# Reading a minibinder interface on a Lar family protein

The starting design is a 90-residue minibinder that lays two helices against strands and loops of its target, a bacterial restriction alleviation protein of the Lar family.

Target sequence: MLNKSSSFMCPVCGYPDLNEAPYDSFGCATYSICPCCGTEFGYDDSEVSHSVLREKWVNGGMKWWSEYLPSSTNWNPVRQLEEAGLASGK

Starting design: SEEEEDKRLQEIYEEELLELRNILSSYSMEEKSILRLIEKSKSSTKRAELEEQLAAVKAKSAEVRAIHRKVQQELDIVLARRMKRAAAAQ

Predicted complex (target, then binder):
């Protein structure tokens, strides 16, 4: 049985290539930070839902957050949201 | 080689992040426990004592969060370097 390399989806912005899960297998926040939207899981989402955080990121212009880990050349935040099923109430 | 050193650094930082996140999770559980005791407290003296304990835990948690963010930054730098090297090899 083959194990795959891990990649995880950000539940806020839909970024598909997180190197660490936002929550571990027990459902505990990992305190990881999405390089795309900047959400720190365990702090930013402790009293605010992911959908509220997403709305804030979208209204802020869907900007790439990390200054050290660059986005791909073809990064498109609208497509990212759609492919994650997060566009328009999905 | 540069790539093998970066793989070693990545492993070191990932291990440090795991340790720091376990500590952050422990502080989060302690904060929640103290908050429940504060909610149940009928004594103003005991309540003040619990609030002081909560502030101390929050201060320690904030110190660890700052270290965690710095280690995450170092990991992001390594990941970006490995990604650039891999792209140049194609």
């Amino acid at each position: 049985m083959l194990n795959k390399s891990s990649s995880f989806m950000c539940p806020v912005c839909g970024y598909p290539d997180l190197n660490e899960a936002p929550y571990d297998s027990f459902g505990c926040a990992t305190y990881s930070i999405c390089p795309c939207c900047g959400t720190e899981f365990g702090y930013d989402d402790s009293e605010v839902s992911h959908s509220v955080l997403r709305e804030k990121w979208v209204n802020g212009g869907m900007k790439w957050w990390s200054e050290y880990l660059p986005s791909s050349t073809n990064w498109n935040p609208v497509r990212q949201l759609e492919e994650a099923g997060l566009a328009s109430g999905k | 080689s540069e790539e093998e050193e970066d793989k070693r650094l990545q492993e070191i930082y990932e291990e440090e992040l795991l340790e720091l996140r376990n500590i952050l999770s422990s502080y989060s559980m302690e904060e929640k426990s103290i908050l429940r005791l504060i909610e149940k407290s009928k004594s103003s003296t005991k309540r003040a004592e619990l609030e002081e304990q909560l502030a101390a835990v929050k201060a320690k948690s904030a110190e660890v969060r700052a270290i965690h963010r710095k280690v995450q930054q170092e990991l992001d730098i390594v990941l970006a370097r490995r990604m650039k090297r891999a792209a140049a090899a194609q």

On binder helix 1, Arg21 forms a salt bridge with target Glu20, and Leu24 rests against target Tyr31. On helix 2, His68 also meets target Tyr31, while Arg65 and Arg69 pair with target Glu40. Further along, binder Gln73, Asp76 and Ile77 cover the target loop bearing Tyr68 and Leu69.

Every structure and outcome here comes from computation, not measurement. Each candidate is made from, and compared with, the parent: the best design so far. Mutations are always in the binder.

## 1. Leu24 to Lys

Leu24 lies against target Tyr31. With lysine in place, the target is predicted to be engaged less well than by the parent. No reliable pose emerges, but a charged side chain probably suits this aromatic surface less than leucine does.

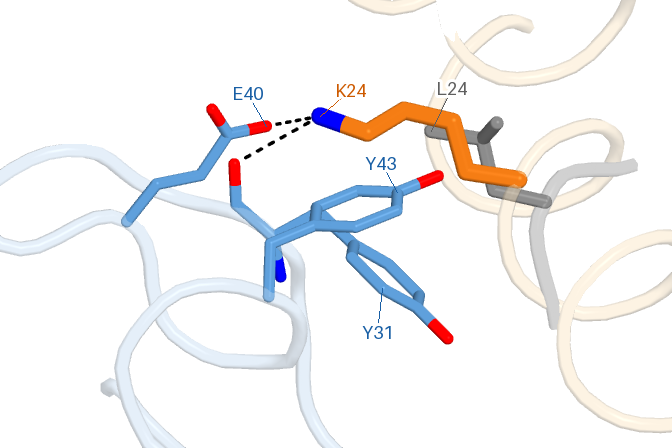
Leu24 to Lys near target Tyr31, Glu40 and Tyr43, with the old side chain gray, the new one orange and target residues blue. Only one of the repeated predictions is pictured each time, with dashes for its possible hydrogen bonds; a bond that most other predictions lack is treated as absent in the text.

## 2. Ser61 to Ile and His68 to Tyr

On helix 2, Ser61 grazes target Tyr43, while His68 leans on target Tyr31 and hydrogen-bonds to its backbone. The pair is expected to weaken the complex. The pose is uncertain; added bulk may crowd the interface, but neither mutation can be singled out.

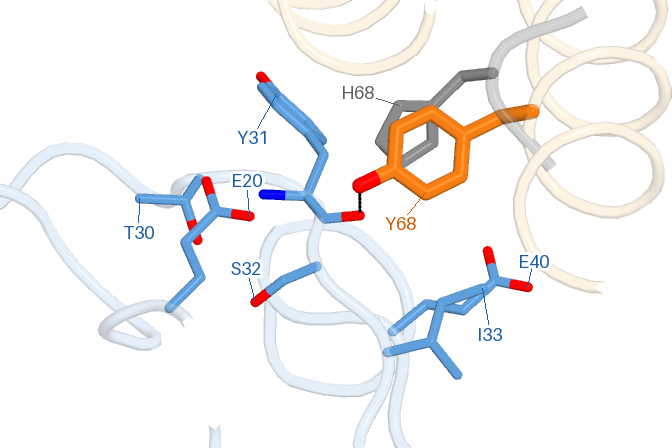
His68 to Tyr beside target Glu20, Thr30, Tyr31 and Ser32.

## 3. Arg21 to Pro and Arg65 to Leu

Besides pairing with target Glu20, Arg21 lies along target Thr30, Tyr31 and Ser32 and hydrogen-bonds to the Thr30 backbone. Arg65 pairs with target Glu40 and touches target Tyr43. Predicted affinity falls far below the parent's, with no dependable pose. Both salt-bridging charges are gone, and proline may also distort helix 1.

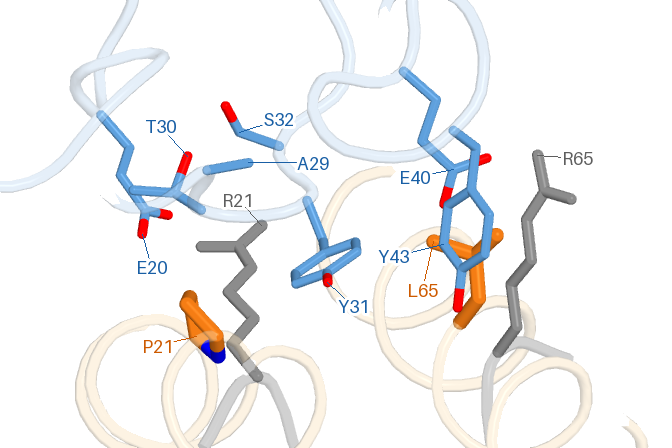
Arg21 to Pro and Arg65 to Leu, overlaid on the parent's pose, near target Glu20, Tyr31 and Glu40.

## 4. Arg21 to Asn and Arg65 to Tyr

The same arginines, partners of target Glu20 and Glu40, now become neutral hydrogen-bonding residues. By the model's reckoning, this candidate is a much weaker binder than the parent. Its placement is unresolved, but polarity alone seems unable to replace charge at one or both sites.

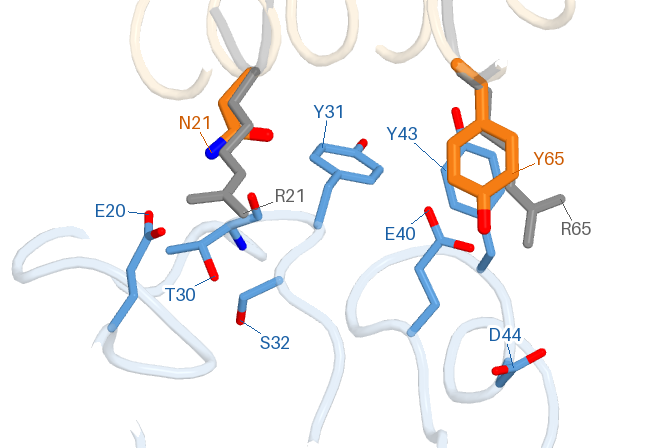
Arg21 to Asn and Arg65 to Tyr, overlaid on the parent's pose, near target Glu20, Glu40 and Tyr43.

## 5. Arg21 to Tyr

Arg21, which spans target Glu20 and Thr30 through Ser32, now changes alone. With tyrosine there, modelled engagement is far poorer than the parent's. No clear pose results; a rigid, neutral ring presumably cannot stand in for a flexible cation.

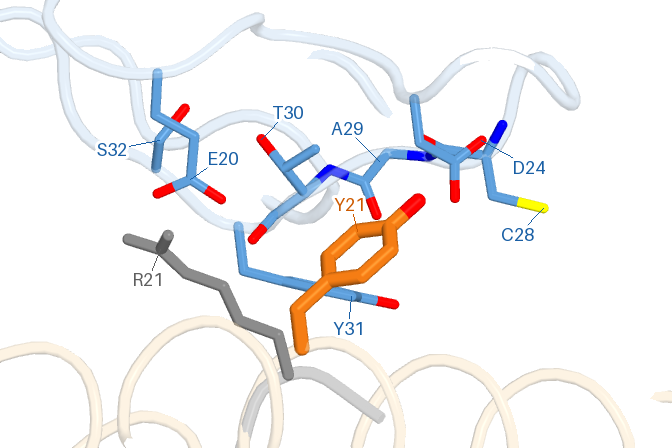
Arg21 to Tyr, overlaid on the parent's pose, near target Glu20, Asp24 and Thr30.

## 6. Arg21 to Gln

Glutamine offers a flexible, polar side chain where Arg21 reaches target Glu20. The mutation is expected to weaken the complex greatly. The pose is again uncertain, but the pattern suggests that this parent needs a positive partner for target Glu20.

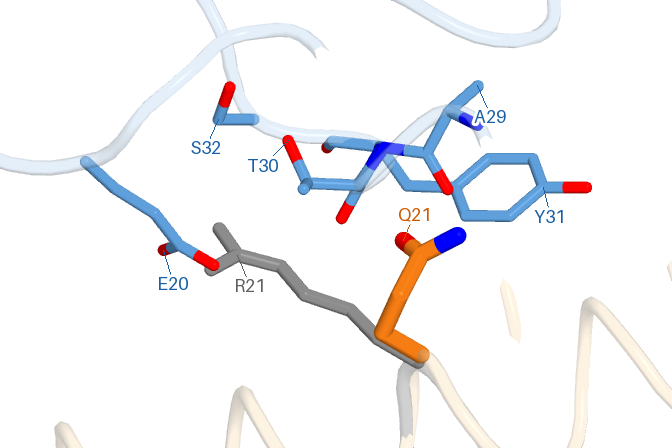
Arg21 to Gln, overlaid on the parent's pose, near target Glu20, Thr30 and Tyr31.

## 7. Arg69 to Ala

Arg69 rests on target Ile33 and pairs with target Glu40. Predicted affinity drops sharply from the parent's, and the binder cannot be placed reliably. Alanine has neither the reach nor the charge, and either loss could matter.

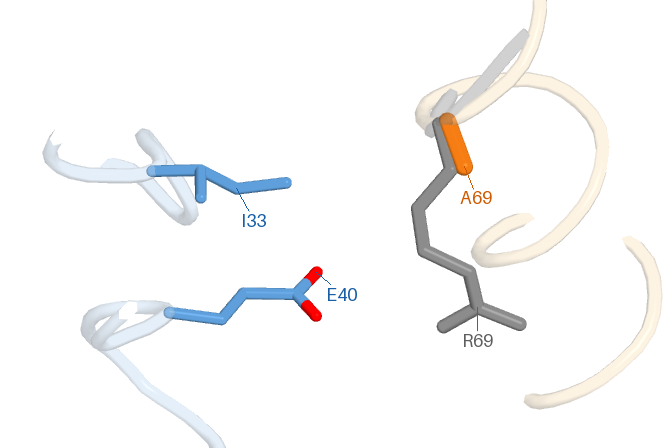
Arg69 to Ala, overlaid on the parent's pose, near target Ile33 and Glu40.

## 8. His68 to Arg and Met83 to Arg

His68 holds target Tyr31, while Met83, late in helix 2, only brushes target Leu69. The model rates this candidate a far stronger binder, and it replaces the starting design as parent.

Arg68 keeps the packing against target Tyr31, hydrogen-bonds to the target backbone at Thr30 and Tyr31, and takes over the Glu20 salt bridge from binder Arg21. Arg83 lies on target Leu69 and hydrogen-bonds to target Tyr15 and the Asp17 backbone. Elsewhere, binder Glu14 and Gln72 gain hydrogen bonds to target Asn19 and the Ile33 backbone, respectively. Arginine's long stem and hydrogen-donating tip plausibly suit both sites, though the credit cannot be divided.

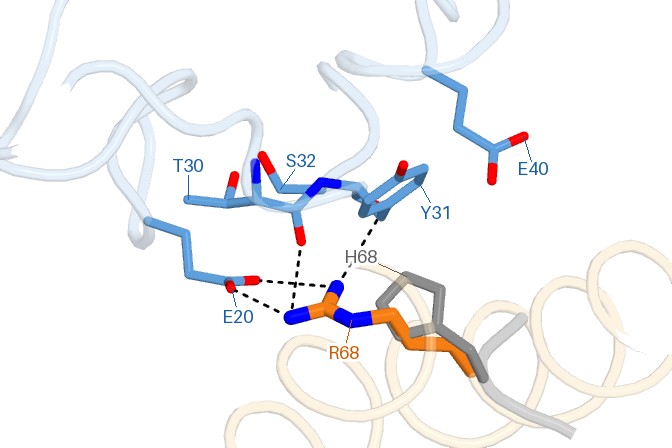
His68 to Arg beside target Glu20, Thr30 and Tyr31.

## 9. Arg65 to Glu and Gln72 to Arg

Arg65 now touches target Tyr31 as well as Tyr43 and Glu40. Gln72, also on helix 2, contacts target Ile33 and bonds to its backbone. With both mutations in place, predicted engagement is much worse than the parent's. No trustworthy pose is found. Glu65 may repel target Glu40, and Arg72 may fit poorly where glutamine sits.

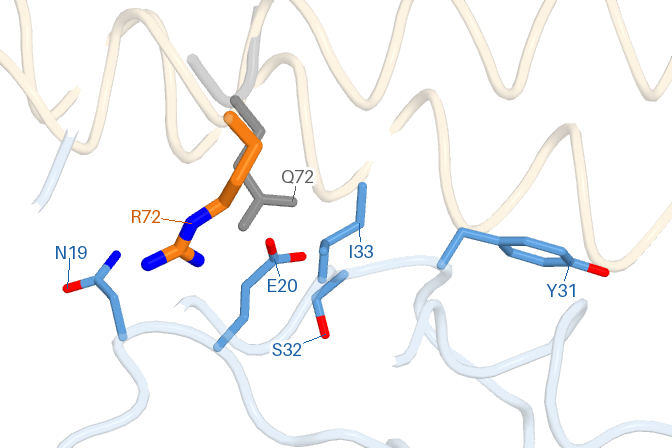
Gln72 to Arg, overlaid on the parent's pose, near target Asn19, Glu20 and Ile33.

## 10. Arg68 to Ser and Ala80 to Met

Arg68 links target Glu20, Thr30 and Tyr31, and Ala80 on helix 2 sits against target Leu69. These mutations are expected to weaken the complex severely. The pose is unresolved, but serine is probably too short to reach arginine's partners, and methionine may crowd the target loop.

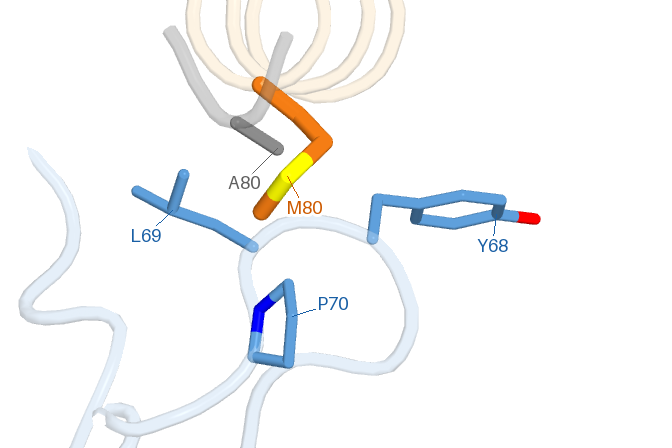
Ala80 to Met beside target Tyr68, Leu69 and Pro70.

## 11. Leu35 to Lys

Leu35, on helix 1, has no consistent contact with the target. Predicted affinity improves over the parent's, and the mutation is carried forward. Lys35 forms a salt bridge with target Glu47, although binder Arg83 loses its hydrogen bond to target Tyr15. The gain likely comes from recruiting an acidic residue at the edge of the site.

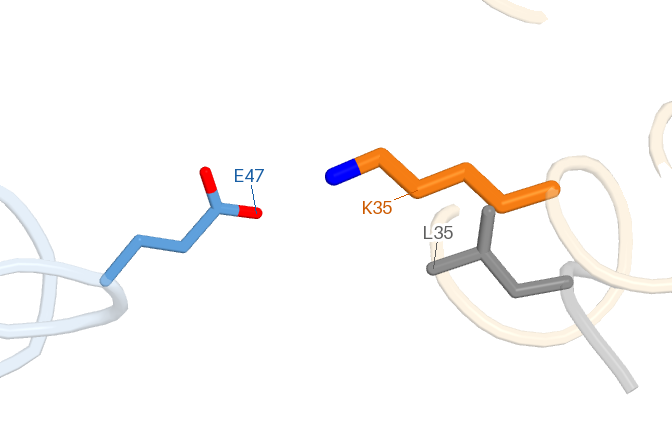
Leu35 to Lys beside target Glu47.

## 12. Arg65 to Tyr and Ala80 to Phe

Arg65 contacts target Tyr31, Glu40 and Tyr43, while Ala80 only skims target Leu69 in this parent. The candidate is computed to be a much weaker binder.

Tyr65 touches the same target residues and hydrogen-bonds to the backbone of target Gly42, but cannot form the salt bridge. Phe80 reaches target Pro70. Meanwhile, binder Arg68 and Gln72 lose their bonds to the target backbone at Thr30 and Ile33. The new aromatic contacts apparently fail to repay these losses, though either mutation could be responsible.

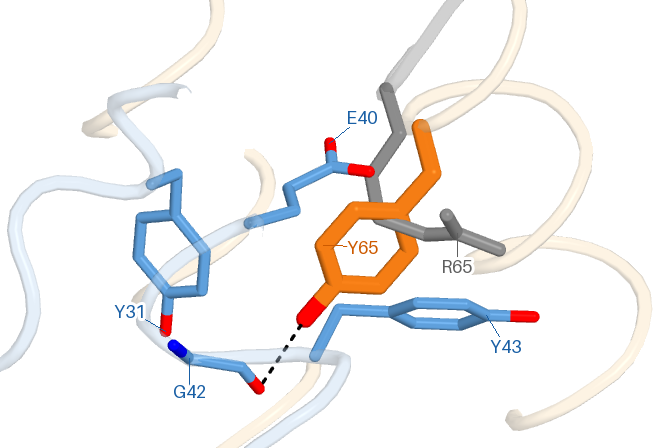
Arg65 to Tyr among target Tyr31, Glu40, Gly42 and Tyr43.

## 13. Leu24 to Glu

Leu24 still rests on target Tyr31. With glutamate in place, the target is predicted to be engaged far less well than by the parent. Glu24 finds no lasting contact, the binder shifts, and its Lys35 separates from target Glu47. As with lysine here, a charged group seems a poor replacement for nonpolar packing.

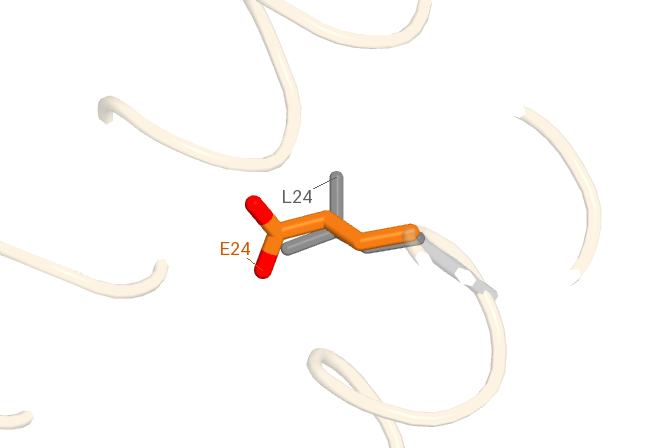
Leu24 to Glu, with the parent overlaid on the new pose and no target residue near enough to draw.

## 14. Arg68 to Lys

Arg68 pairs with target Glu20 and bonds to the target backbone at Thr30 and Tyr31. Lysine is expected to weaken the complex greatly. It keeps the Tyr31 contacts but loses the others, and target Glu20 returns to binder Arg21. Charge alone appears insufficient: arginine's broad guanidinium group can serve several partners in a way that lysine's amine may not.

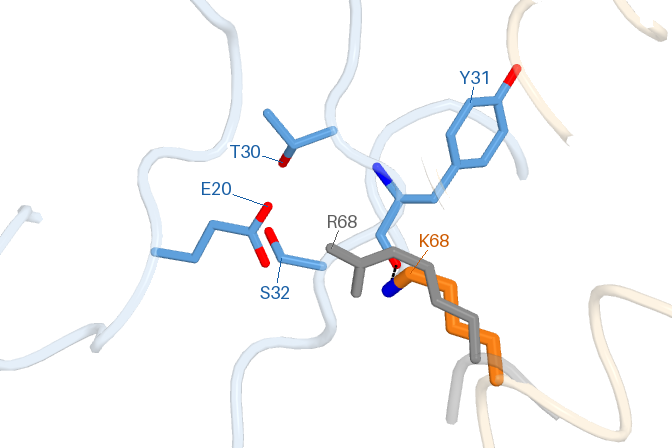
Arg68 to Lys beside target Glu20, Thr30, Tyr31 and Ser32.

## 15. Leu24 to Ile

Leu24, against target Tyr31, is exchanged for its isomer. Computed affinity falls far below the parent's. Ile24 still touches that tyrosine, but binder Arg65 no longer does, while binder Arg83 regains target Tyr15. Branching nearer the backbone may disturb the packing, although these modest contact changes do not explain so large a loss.

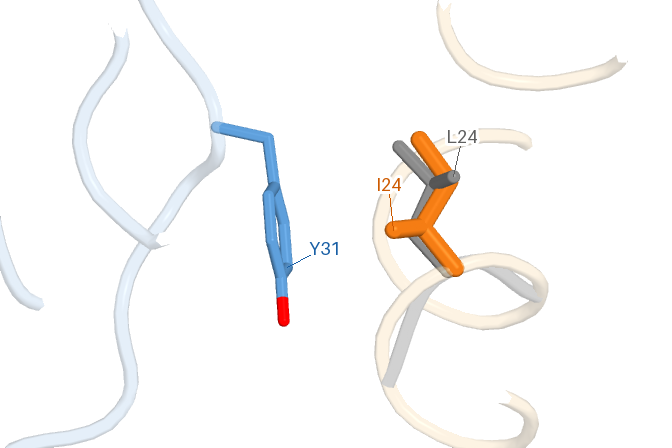
Leu24 to Ile beside target Tyr31.

## 16. Arg21 to Ser

In this parent, Arg21 pairs with target Asp24 and touches target Thr30. By the model's reckoning, the serine candidate is a stronger binder, and it is kept.

Ser21 sits against target Thr30 and hydrogen-bonds to its backbone. Binder Leu79 gains contact with target Leu69 and binder Arg83 bonds to target Tyr15 again, while the bridge from binder Lys35 to target Glu47 is lost. The earlier replacements of Arg21 all remove the partner of target Glu20. With Arg68 now filling that role, position 21 is probably free to shrink, though serine is untested in the starting design.

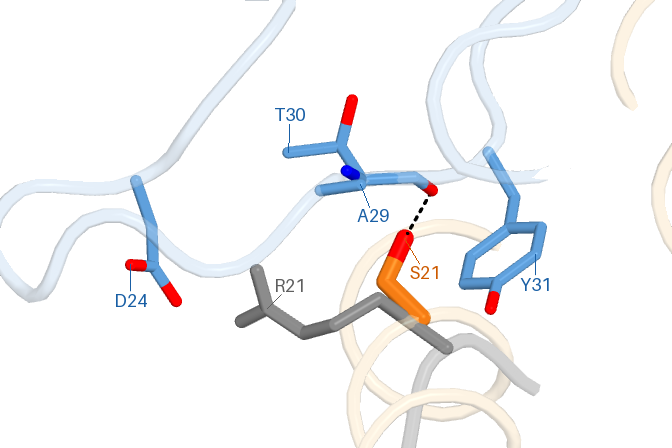
Arg21 to Ser near target Asp24, Ala29, Thr30 and Tyr31.

## What this target wants from a binder

The best design is candidate 16, which carries Arg21 to Ser, Leu35 to Lys, His68 to Arg and Met83 to Arg. Its interface is modelled with confidence, and it is predicted to bind far better than the start.

Final design: SEEEEDKRLQEIYEEELLELSNILSSYSMEEKSIKRLIEKSKSSTKRAELEEQLAAVKAKSAEVRAIRRKVQQELDIVLARRRKRAAAAQ

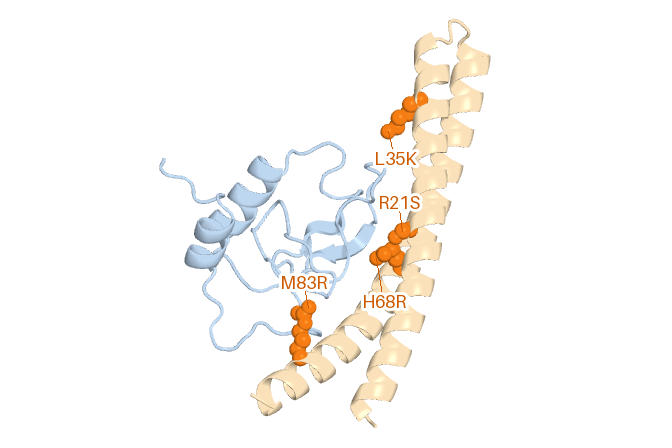
The final complex, with the target pale blue, the binder pale orange and side chains that differ from the start as orange spheres.

The predictions favor arginines facing the target's acidic residues, with close packing around target Tyr31. Binder Arg68 serves target Glu20 and the nearby backbone, and lysine does not replace it. Binder Arg65 serves target Glu40, though it is only ever changed alongside another residue. Binder position 24 prefers leucine, even over isoleucine. Binder Arg69 also looks worth keeping, although its final contact is with target Ile33 alone.

Around this core, the favored binder has Ser21 and Gln72 bonding to the target backbone, and Leu79, Ala80 and Arg83 covering target Leu69. Binder Lys35 helps when introduced, but its salt bridge does not persist.

The predictions argue against charge at binder position 24, alanine at 69, and leaving target Glu20 without a positive partner. Bulky residues at binder position 80 are also suspect, though that evidence comes only from paired mutations.